# A nanobody against an FeoA-like domain: side-chain changes at the interface

The target was the ferrous iron transporter FeoA-like domain-containing protein from Flammeovirga, possibly one domain of a longer chain. All the structures and binding outcomes described here were computed; none was measured in the laboratory.

Target sequence: MISLDTLPIGVVGIISEFSDKVVGSRLIELGLYPGKRIQVVRKAPFNGGLYIKSDKNAFAIGLTEAKSVFTTTD

The binder was a nanobody of 118 residues, numbered sequentially along the chain rather than by an antibody scheme.

Starting binder sequence: QVQLQESGGGLVQAGGSLRLSCAGSGRLSDFYILAWFRQAPGKEREFVSSINVRRGSLVYRDSVKGRFTIARDNAANAVYLQMNSLKPEDTAVYYCAALARGGRDYYWGQGTQVTVSS

Here is the predicted structure of the unmutated complex.
């Protein structure tokens, strides 16, 4: 299980759990719940955050927030 | 293939409680994530709660935190959703769902209706 900030670009991760309840609640409202597949599309320069996609939707997430999102890559 | 069957739905007054149960045709302890979703008329299905089978970690939609509790009973081969302090906006068909280890898509139950009257 690895955090979203360490998920390599192009690797599909499956959301497992959240260590931050506020981040988790916001992501669930966006349809990013446990079991959902996600992928990092791009990393902003200078630790500016991540652009992620799930299905046909794209989202921006801060690097600090991404550290609280845990995924598996199986 | 696993078959999931929910039970325990019904009509209840606001402020009341219901306990939903989900039985599986296979061992639920073999899954990665067990979850509850719900769908109100005219709306998309939405996540309610999940339990990670191995880690025991729980996740709740913010609108149900403190009111709903997900739990497993391995001996009964069941997962439950205890719903307290029910509100009319909780009215929906509730679905049990299971994600297999290594799987990418949930298996879905057939759903059970929960109706909360004011």
């Amino acid at each position: 299980m690895i955090s979203l900030d360490t998920l390599p670009i192009g690797v599909v991760g499956i959301i497992s759990e959240f260590s931050d309840k506020v981040v988790g609640s916001r992501l669930i409202e966006l349809g990013l719940y446990p079991g959902k597949r996600i992928q990092v599309v791009r990393k902003a320069p200078f630790n500016g955050g991540l652009y992620i996609k799930s299905d046909k939707n794209a989202f921006a997430i801060g690097l600090t927030e991404a550290k609280s999102v845990f995924t598996t890559t199986d | 293939q696993v078959q999931l069957q929910e039970s325990g739905g019904g009509l209840v007054q606001a402020g009341g409680s219901l306990r939903l149960s989900c039985a599986g045709s296979g061992r639920l302890s073999d899954f990665y994530i067990l979850a509850w979703f719900r769908q109100a008329p005219g709306k998309e299905r939405e996540f309610v709660s999940s339990i990670n089978v191995r880690r025991g970690s729980l996740v709740y939609r913010d609108s149900v935190k403190g009111r709903f509790t997900i739990a497993r009973d391995n001996a009964a081969n069941a997962v439950y959703l205890q719903m307290n302090s029910l509100k009319p906006e909780d009215t929906a068909v509730y679905y049990c769902a299971a994600l297999a280890r290594g799987g990418r898509d949930y298996y879905w139950g057939q759903g059970t209706q929960v109706t909360v009257s004011s």

In its modelled pose, the starting design laid all three CDRs and part of its framework against the target. In CDR1, Y32 hydrogen-bonded to target S16 and I33 packed against target P34. In CDR2, N52 also bonded to S16, S57 bonded to target E17, R55 formed a salt bridge with E17, and V59 packed on target F18 and P34. Framework residues F37 and F47 covered target Y33, with F47 reaching I28 and P34 as well, while R61 paired with target E29. CDR3 contributed L99, against target G35, and Y106, which bonded to the backbone of P34. This design served as the first template.

1. The first variant combined N52Y and S57N, both in CDR2. In the template, N52 hydrogen-bonded to target S16 and S57 to target E17. Predicted affinity decreased greatly relative to the template, which was kept. N57 still bonded to E17, but Y52 had only a marginal contact with S16. The bulkier tyrosine may have fitted poorly where asparagine had bonded, although the two changes were not separated.

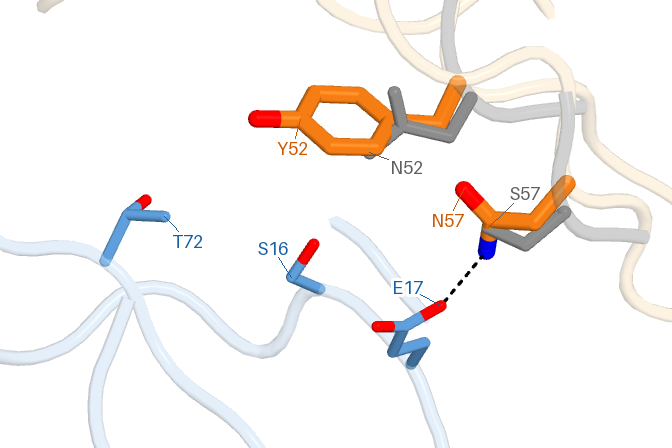
Close-up of N52Y and S57N near target S16, E17 and T72, with the old side chains in gray, the new ones in orange and the target's residues in blue. The close-ups each come from a single predicted structure, whose polar contacts are dashed; a bond that most other predictions lack is treated as absent in the text.

2. The next variant paired S57K with D105Q in CDR3. S57 bonded to target E17, whereas D105 had no steady contact. Binding to the target dropped sharply, per the model, and the template stayed. The whole pose shifted: K57 ended near target I9 and Q105 near M1 and I2, none of them firmly held. Lysine's charge should in principle suit the acidic E17, yet no such pairing appeared, and the contacts do not show which change moved the binder.

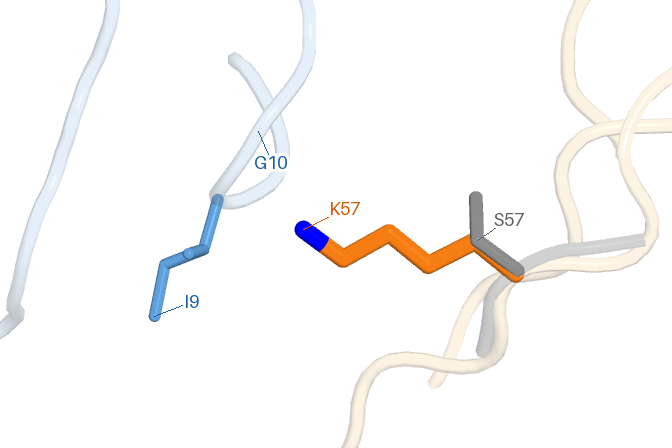
Close-up of S57K near target I9 and G10, with the old binder laid onto the new pose.

3. I33F in CDR1 was then combined with G103Q in CDR3. I33 packed on target P34, and G103 made no steady contact. The variant's engagement with the target was predicted to intensify, and both changes were carried into the template. F33 packed on S16, P34 and G35, and the backbone of Q103 bonded to target R37. Y32 also gained packing on I14, and Y106 on Y33. The larger aromatic ring at 33 probably covered more of the surface, though its share of the gain cannot be isolated.

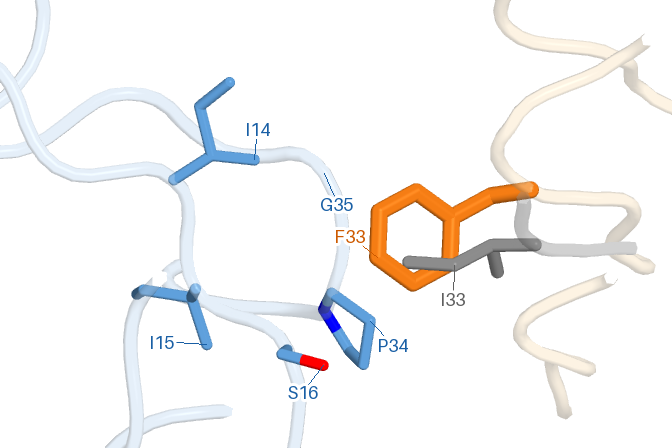
Close-up of I33F near target I14, I15, S16, P34 and G35.

4. V59Y was tried alone. V59, in CDR2, packed on target E17, F18 and P34. In silico, the change was expected to raise affinity for the target, and it was carried forward. Y59 kept those packing contacts, added I28, and hydrogen-bonded to both E17 and the backbone of F18. Around it, N52 switched its hydrogen bond from S16 to E17, and Y32 took up a bond to S16. Tyrosine offers both a broad ring and a polar hydroxyl, which probably suited a patch that is part greasy, part acidic.

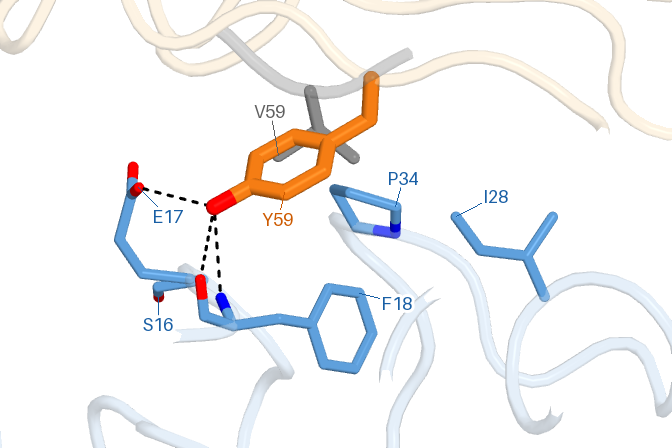
Close-up of V59Y near target S16, E17, F18, I28 and P34.

5. F33Y and N52A were made together. F33 packed on target S16, P34 and G35, and N52 bonded to E17. Against the target, this form was predicted to perform far worse than the template, which was retained. Y33 bonded to the backbone of S16 but no longer packed on G35, and A52 touched nothing steadily. The bonds from Y32 to S16 and T72, and from Y59 to E17, were also lost. Alanine's side chain cannot hydrogen-bond, which likely contributed, but the pair was not separated.

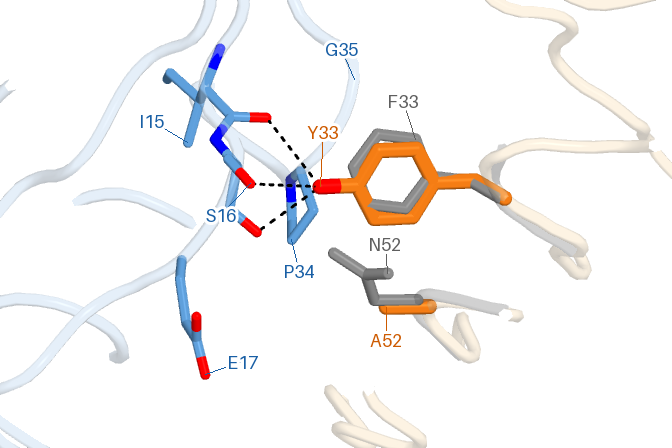
Close-up of F33Y and N52A near target I15, S16, E17, P34 and G35.

6. F33Y returned alongside Y59V, which restored the starting valine. F33 had the packing just described, while Y59 packed on target E17, F18, I28 and P34 and bonded to E17 and the backbone of F18. Predicted affinity fell well below that of the template, which remained in place. Y33 bonded to S16 and the backbone of I15, but V59 kept only its packing on F18 and P34. N52 and Y32 also lost their bonds to E17 and S16. The smaller, nonpolar valine could not replace tyrosine's polar contacts, a plausible part of the loss.

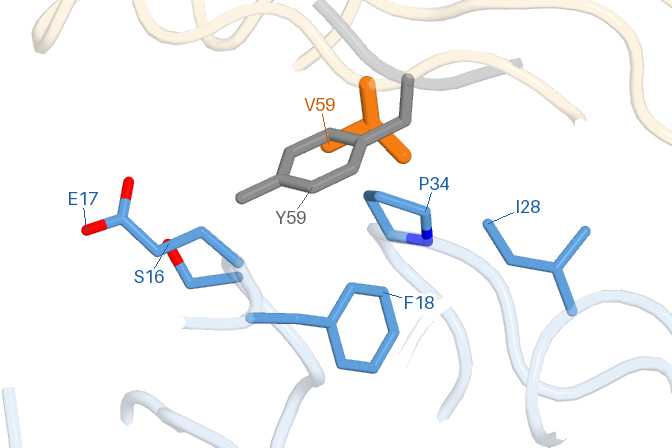
Close-up of Y59V near target S16, E17, F18, I28 and P34.

7. Three changes came together: Y32F in CDR1, with R101N and Y106S in CDR3. Y32 bonded to target S16 and T72, R101 had no steady contact, and Y106 packed on Y33 and bonded to the backbone of P34. Binding to the target dropped, per the model, and the template was unchanged. F32 was left with a marginal contact to T72, N101 with one to I14, and S106 with none. L99 also came away from G35. Phenylalanine lacks tyrosine's hydroxyl and serine lacks its ring, so both could have contributed.

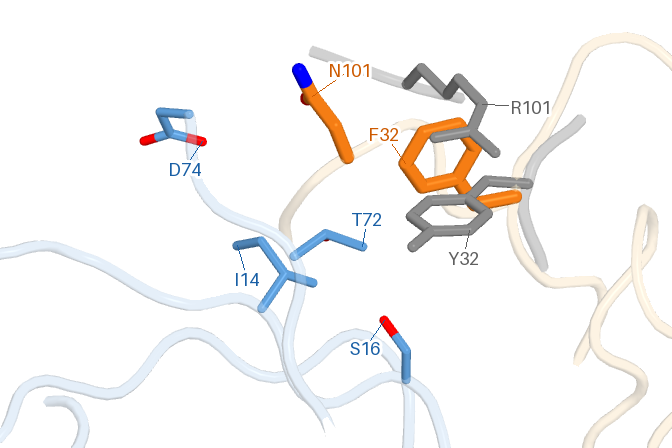
Close-up of Y32F and R101N near target I14, S16, T72 and D74.

8. The following variant carried F33T, S57Y and G102W. F33 packed on target S16, P34 and G35, S57 bonded to E17, and G102 lay only loosely near R37. Engagement with the target was predicted to weaken, and the template was kept. T33 and W102 made no steady contact, while Y57 packed on E17 without the former hydrogen bond. Threonine is much smaller than phenylalanine and probably left the surface by P34 uncovered, but three changes are entangled here.

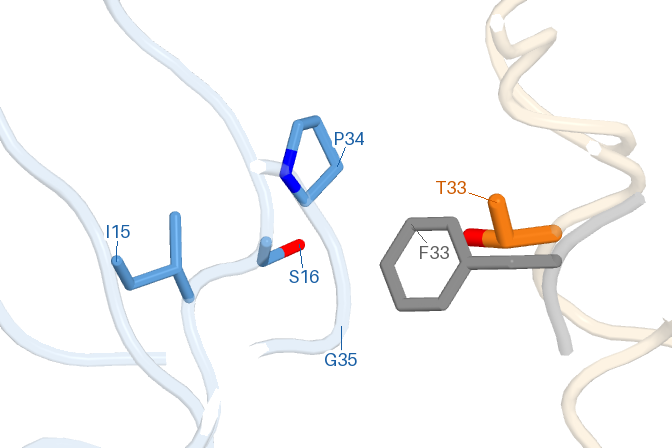
Close-up of F33T near target I15, S16, P34 and G35.

9. V53I was a single change in CDR2, at a residue with no steady target contact. In silico, it was not expected to alter affinity for the target, and the template stayed as it was. I53 made no steady contact either. Swapping one greasy side chain for a slightly larger one away from the target would plausibly matter little.

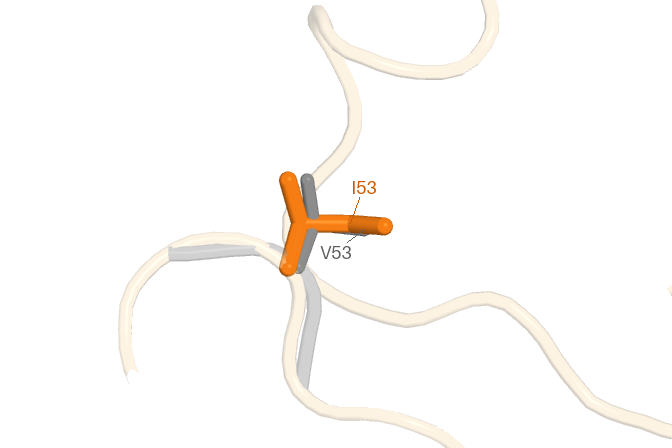
Close-up of V53I, with no target residue close enough to be drawn.

10. L99D, in CDR3, was also made alone. L99 packed on target G35. Against the target, the L99D form was predicted to perform worse than the template, which was retained. D99 formed a salt bridge with target R37, as its charge would allow, but the packing on G35 disappeared, as did Y32's bonds to S16 and T72. The new charge pair apparently did not repay those losses.

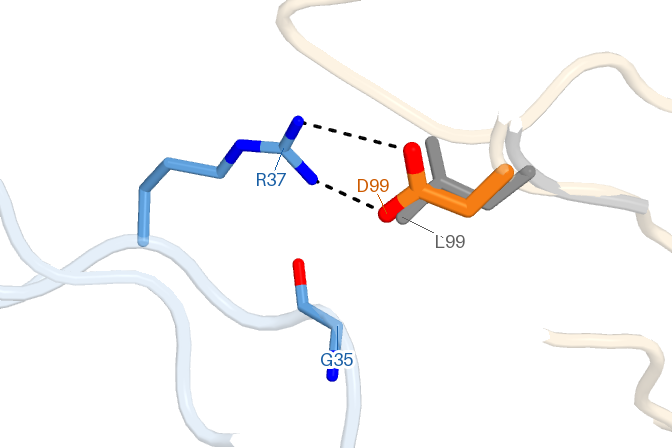
Close-up of L99D near target G35 and R37.

11. Y32L, R55F and S57Y were combined. Y32 bonded to target S16 and T72, R55 packed on M1 and E17 and formed a salt bridge with E17, and S57 bonded to E17. Predicted affinity decreased greatly relative to the template, which was not replaced. L32 had no steady contact, F55 had only a slight one with M1, and Y57 packed on E17. N52 and Y59 lost their bonds to E17 too. Three polar residues had given way to bulky or greasy ones beside an acidic residue, a likely but undivided cause.

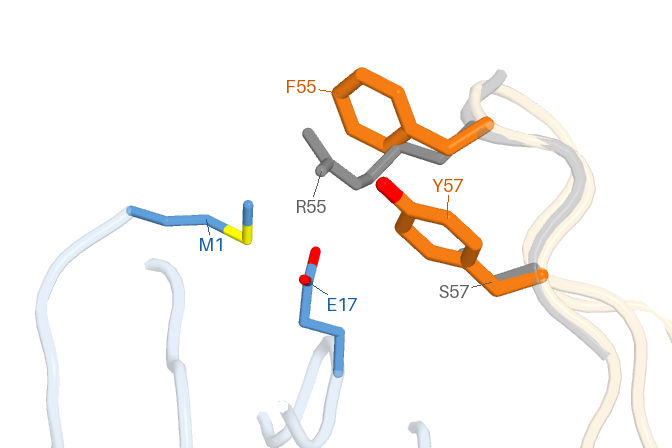
Close-up of R55F and S57Y near target M1 and E17.

12. G102E and Y106V were then introduced in CDR3. G102 sat loosely near target R37, and Y106 packed on Y33 and bonded to the backbone of P34. Binding to the target fell steeply, per the model, and the template was kept. E102 gained no firm hold on R37 despite its opposite charge, and V106 made no steady contact. Valine has neither the ring nor the hydroxyl of tyrosine, which may explain part of the drop.

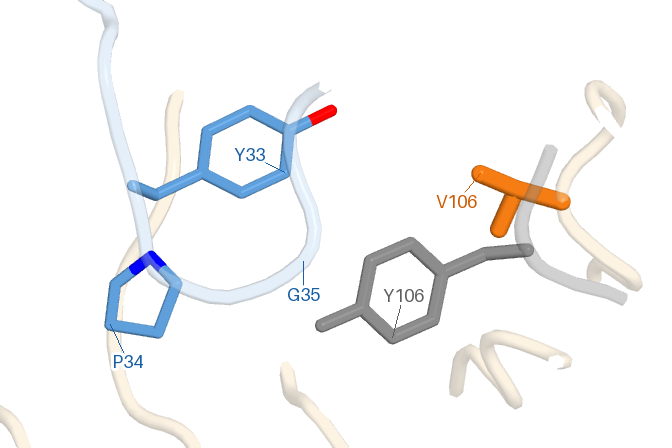
Close-up of Y106V near target Y33, P34 and G35.

13. S50V and N52H in CDR2 accompanied Y106L in CDR3. S50 only grazed target P34, N52 bonded to E17, and Y106 held Y33 and the backbone of P34. The variant's engagement with the target was predicted to fade markedly, leaving the template in place. V50 did pack on P34, but H52 had only weak contact with S16 and E17, and L106 had none. Leucine is sizeable yet cannot hydrogen-bond through its side chain, so bulk alone seems not to have sufficed at 106, with the usual doubt about combined changes.

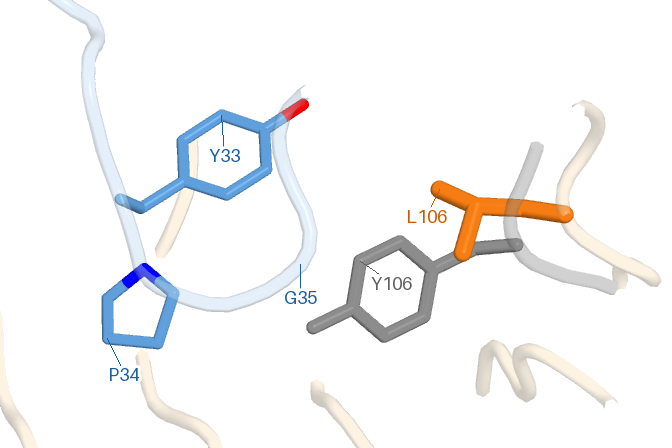
Close-up of Y106L near target Y33, P34 and G35.

14. Y32R, R55L and L99Y were made together. Y32 bonded to target S16 and T72, R55 packed on M1 and E17 with a salt bridge to E17, and L99 packed on G35. In silico, the set was expected to raise affinity for the target, and all three changes entered the template. R32 bonded to T72 and formed a salt bridge with D74, L55 still packed on E17, and Y99 packed on both I14 and G35. A positive charge near D74 and a larger ring at 99 probably helped, in unknown proportions, while the salt bridge from position 55 was given up.

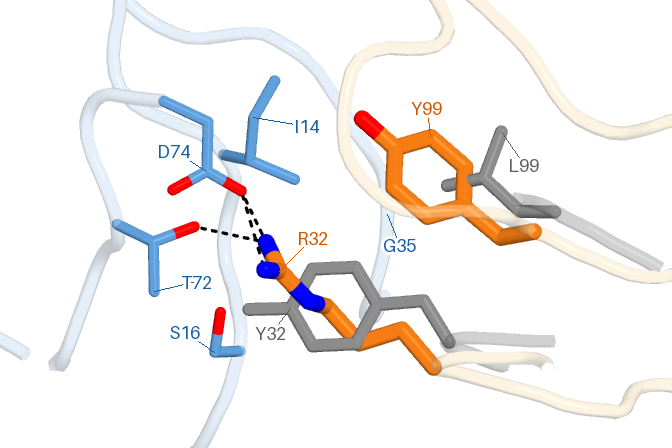
Close-up of Y32R and L99Y near target I14, S16, G35, T72 and D74.

15. R32K tested the new residue alone. R32 bonded to target T72 and formed a salt bridge with D74. Against the target, the R32K form was predicted to perform on a par with the template, which was left unchanged. K32 bonded to S16 and T72, without the salt bridge. The added bond to S16 may have offset that loss.

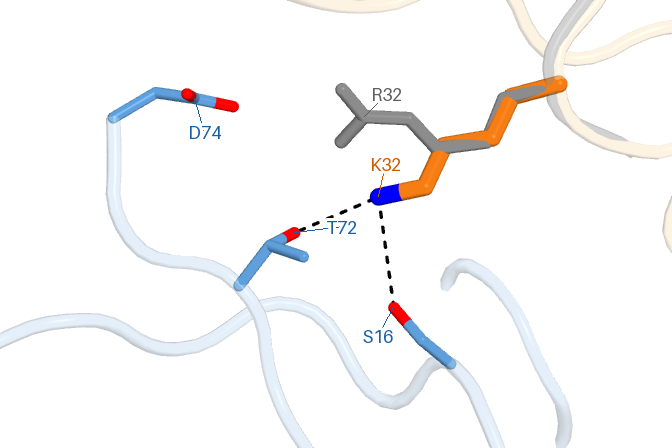
Close-up of R32K near target S16, T72 and D74.

16. Y59V was tried again, now with Y106R. Y59 packed on target E17, F18, I28 and P34 and bonded to E17 and the backbone of F18; Y106 packed on Y33 and bonded to the backbone of P34. Predicted affinity dropped far below that of the template, which was kept. V59 packed only on I28 and P34, and R106 bonded to Y33 but no longer packed on it. R32 also lost its salt bridge with D74. Both positions had given up an aromatic ring, a likely factor that cannot be apportioned.

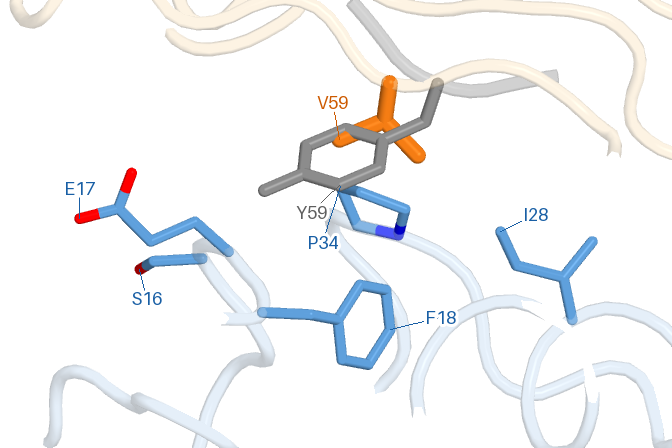
Close-up of Y59V near target S16, E17, F18, I28 and P34.

The best design overall was therefore the template formed by Y32R, R55L and L99Y, on top of I33F, G103Q and V59Y. It was predicted to bind far better than the starting design.

Final binder sequence: QVQLQESGGGLVQAGGSLRLSCAGSGRLSDFRFLAWFRQAPGKEREFVSSINVRLGSLYYRDSVKGRFTIARDNAANAVYLQMNSLKPEDTAVYYCAAYARGQRDYYWGQGTQVTVSS

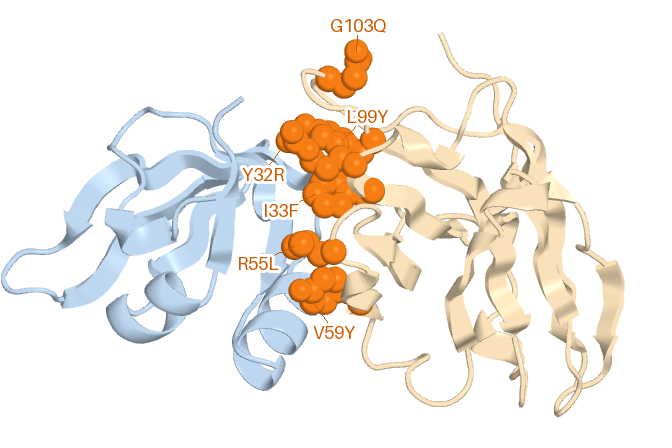
The whole final complex, with the target in pale blue, the binder in pale orange and the side chains that differ from the start as orange spheres.

Taken together, the predictions favored a binder that set aromatic rings around target P34 and placed polar groups beside E17. The clearest position was 59, where tyrosine improved on valine by itself, and both variants that restored valine fell far behind. Phenylalanine was favored at 33, since tyrosine and threonine appeared only in weaker variants, though always with other changes. Tyrosine was favored at 106: serine, valine, leucine and arginine all accompanied losses, again never alone.

Beside E17, small polar residues looked safest, with asparagine at 52 and serine at 57; every replacement tried there came in a weaker variant, but always in company. At 32, near T72 and D74, arginine and lysine were predicted to be equivalent, while phenylalanine and leucine appeared in losing combinations. At 99, a packing side chain was favored over aspartate, whose salt bridge with R37 did not compensate; tyrosine arrived there within a successful set. Position 55 tolerated leucine within that same set, so its original salt bridge with E17 did not seem essential.

The predictions thus advised against trimming the rings at 33, 59 and 106, against removing the polar side chain at 52, and against trading packing for a lone charge pair at 99. The framework contacts of F37, F47, R61 and K65 were never varied, so their importance remained untested.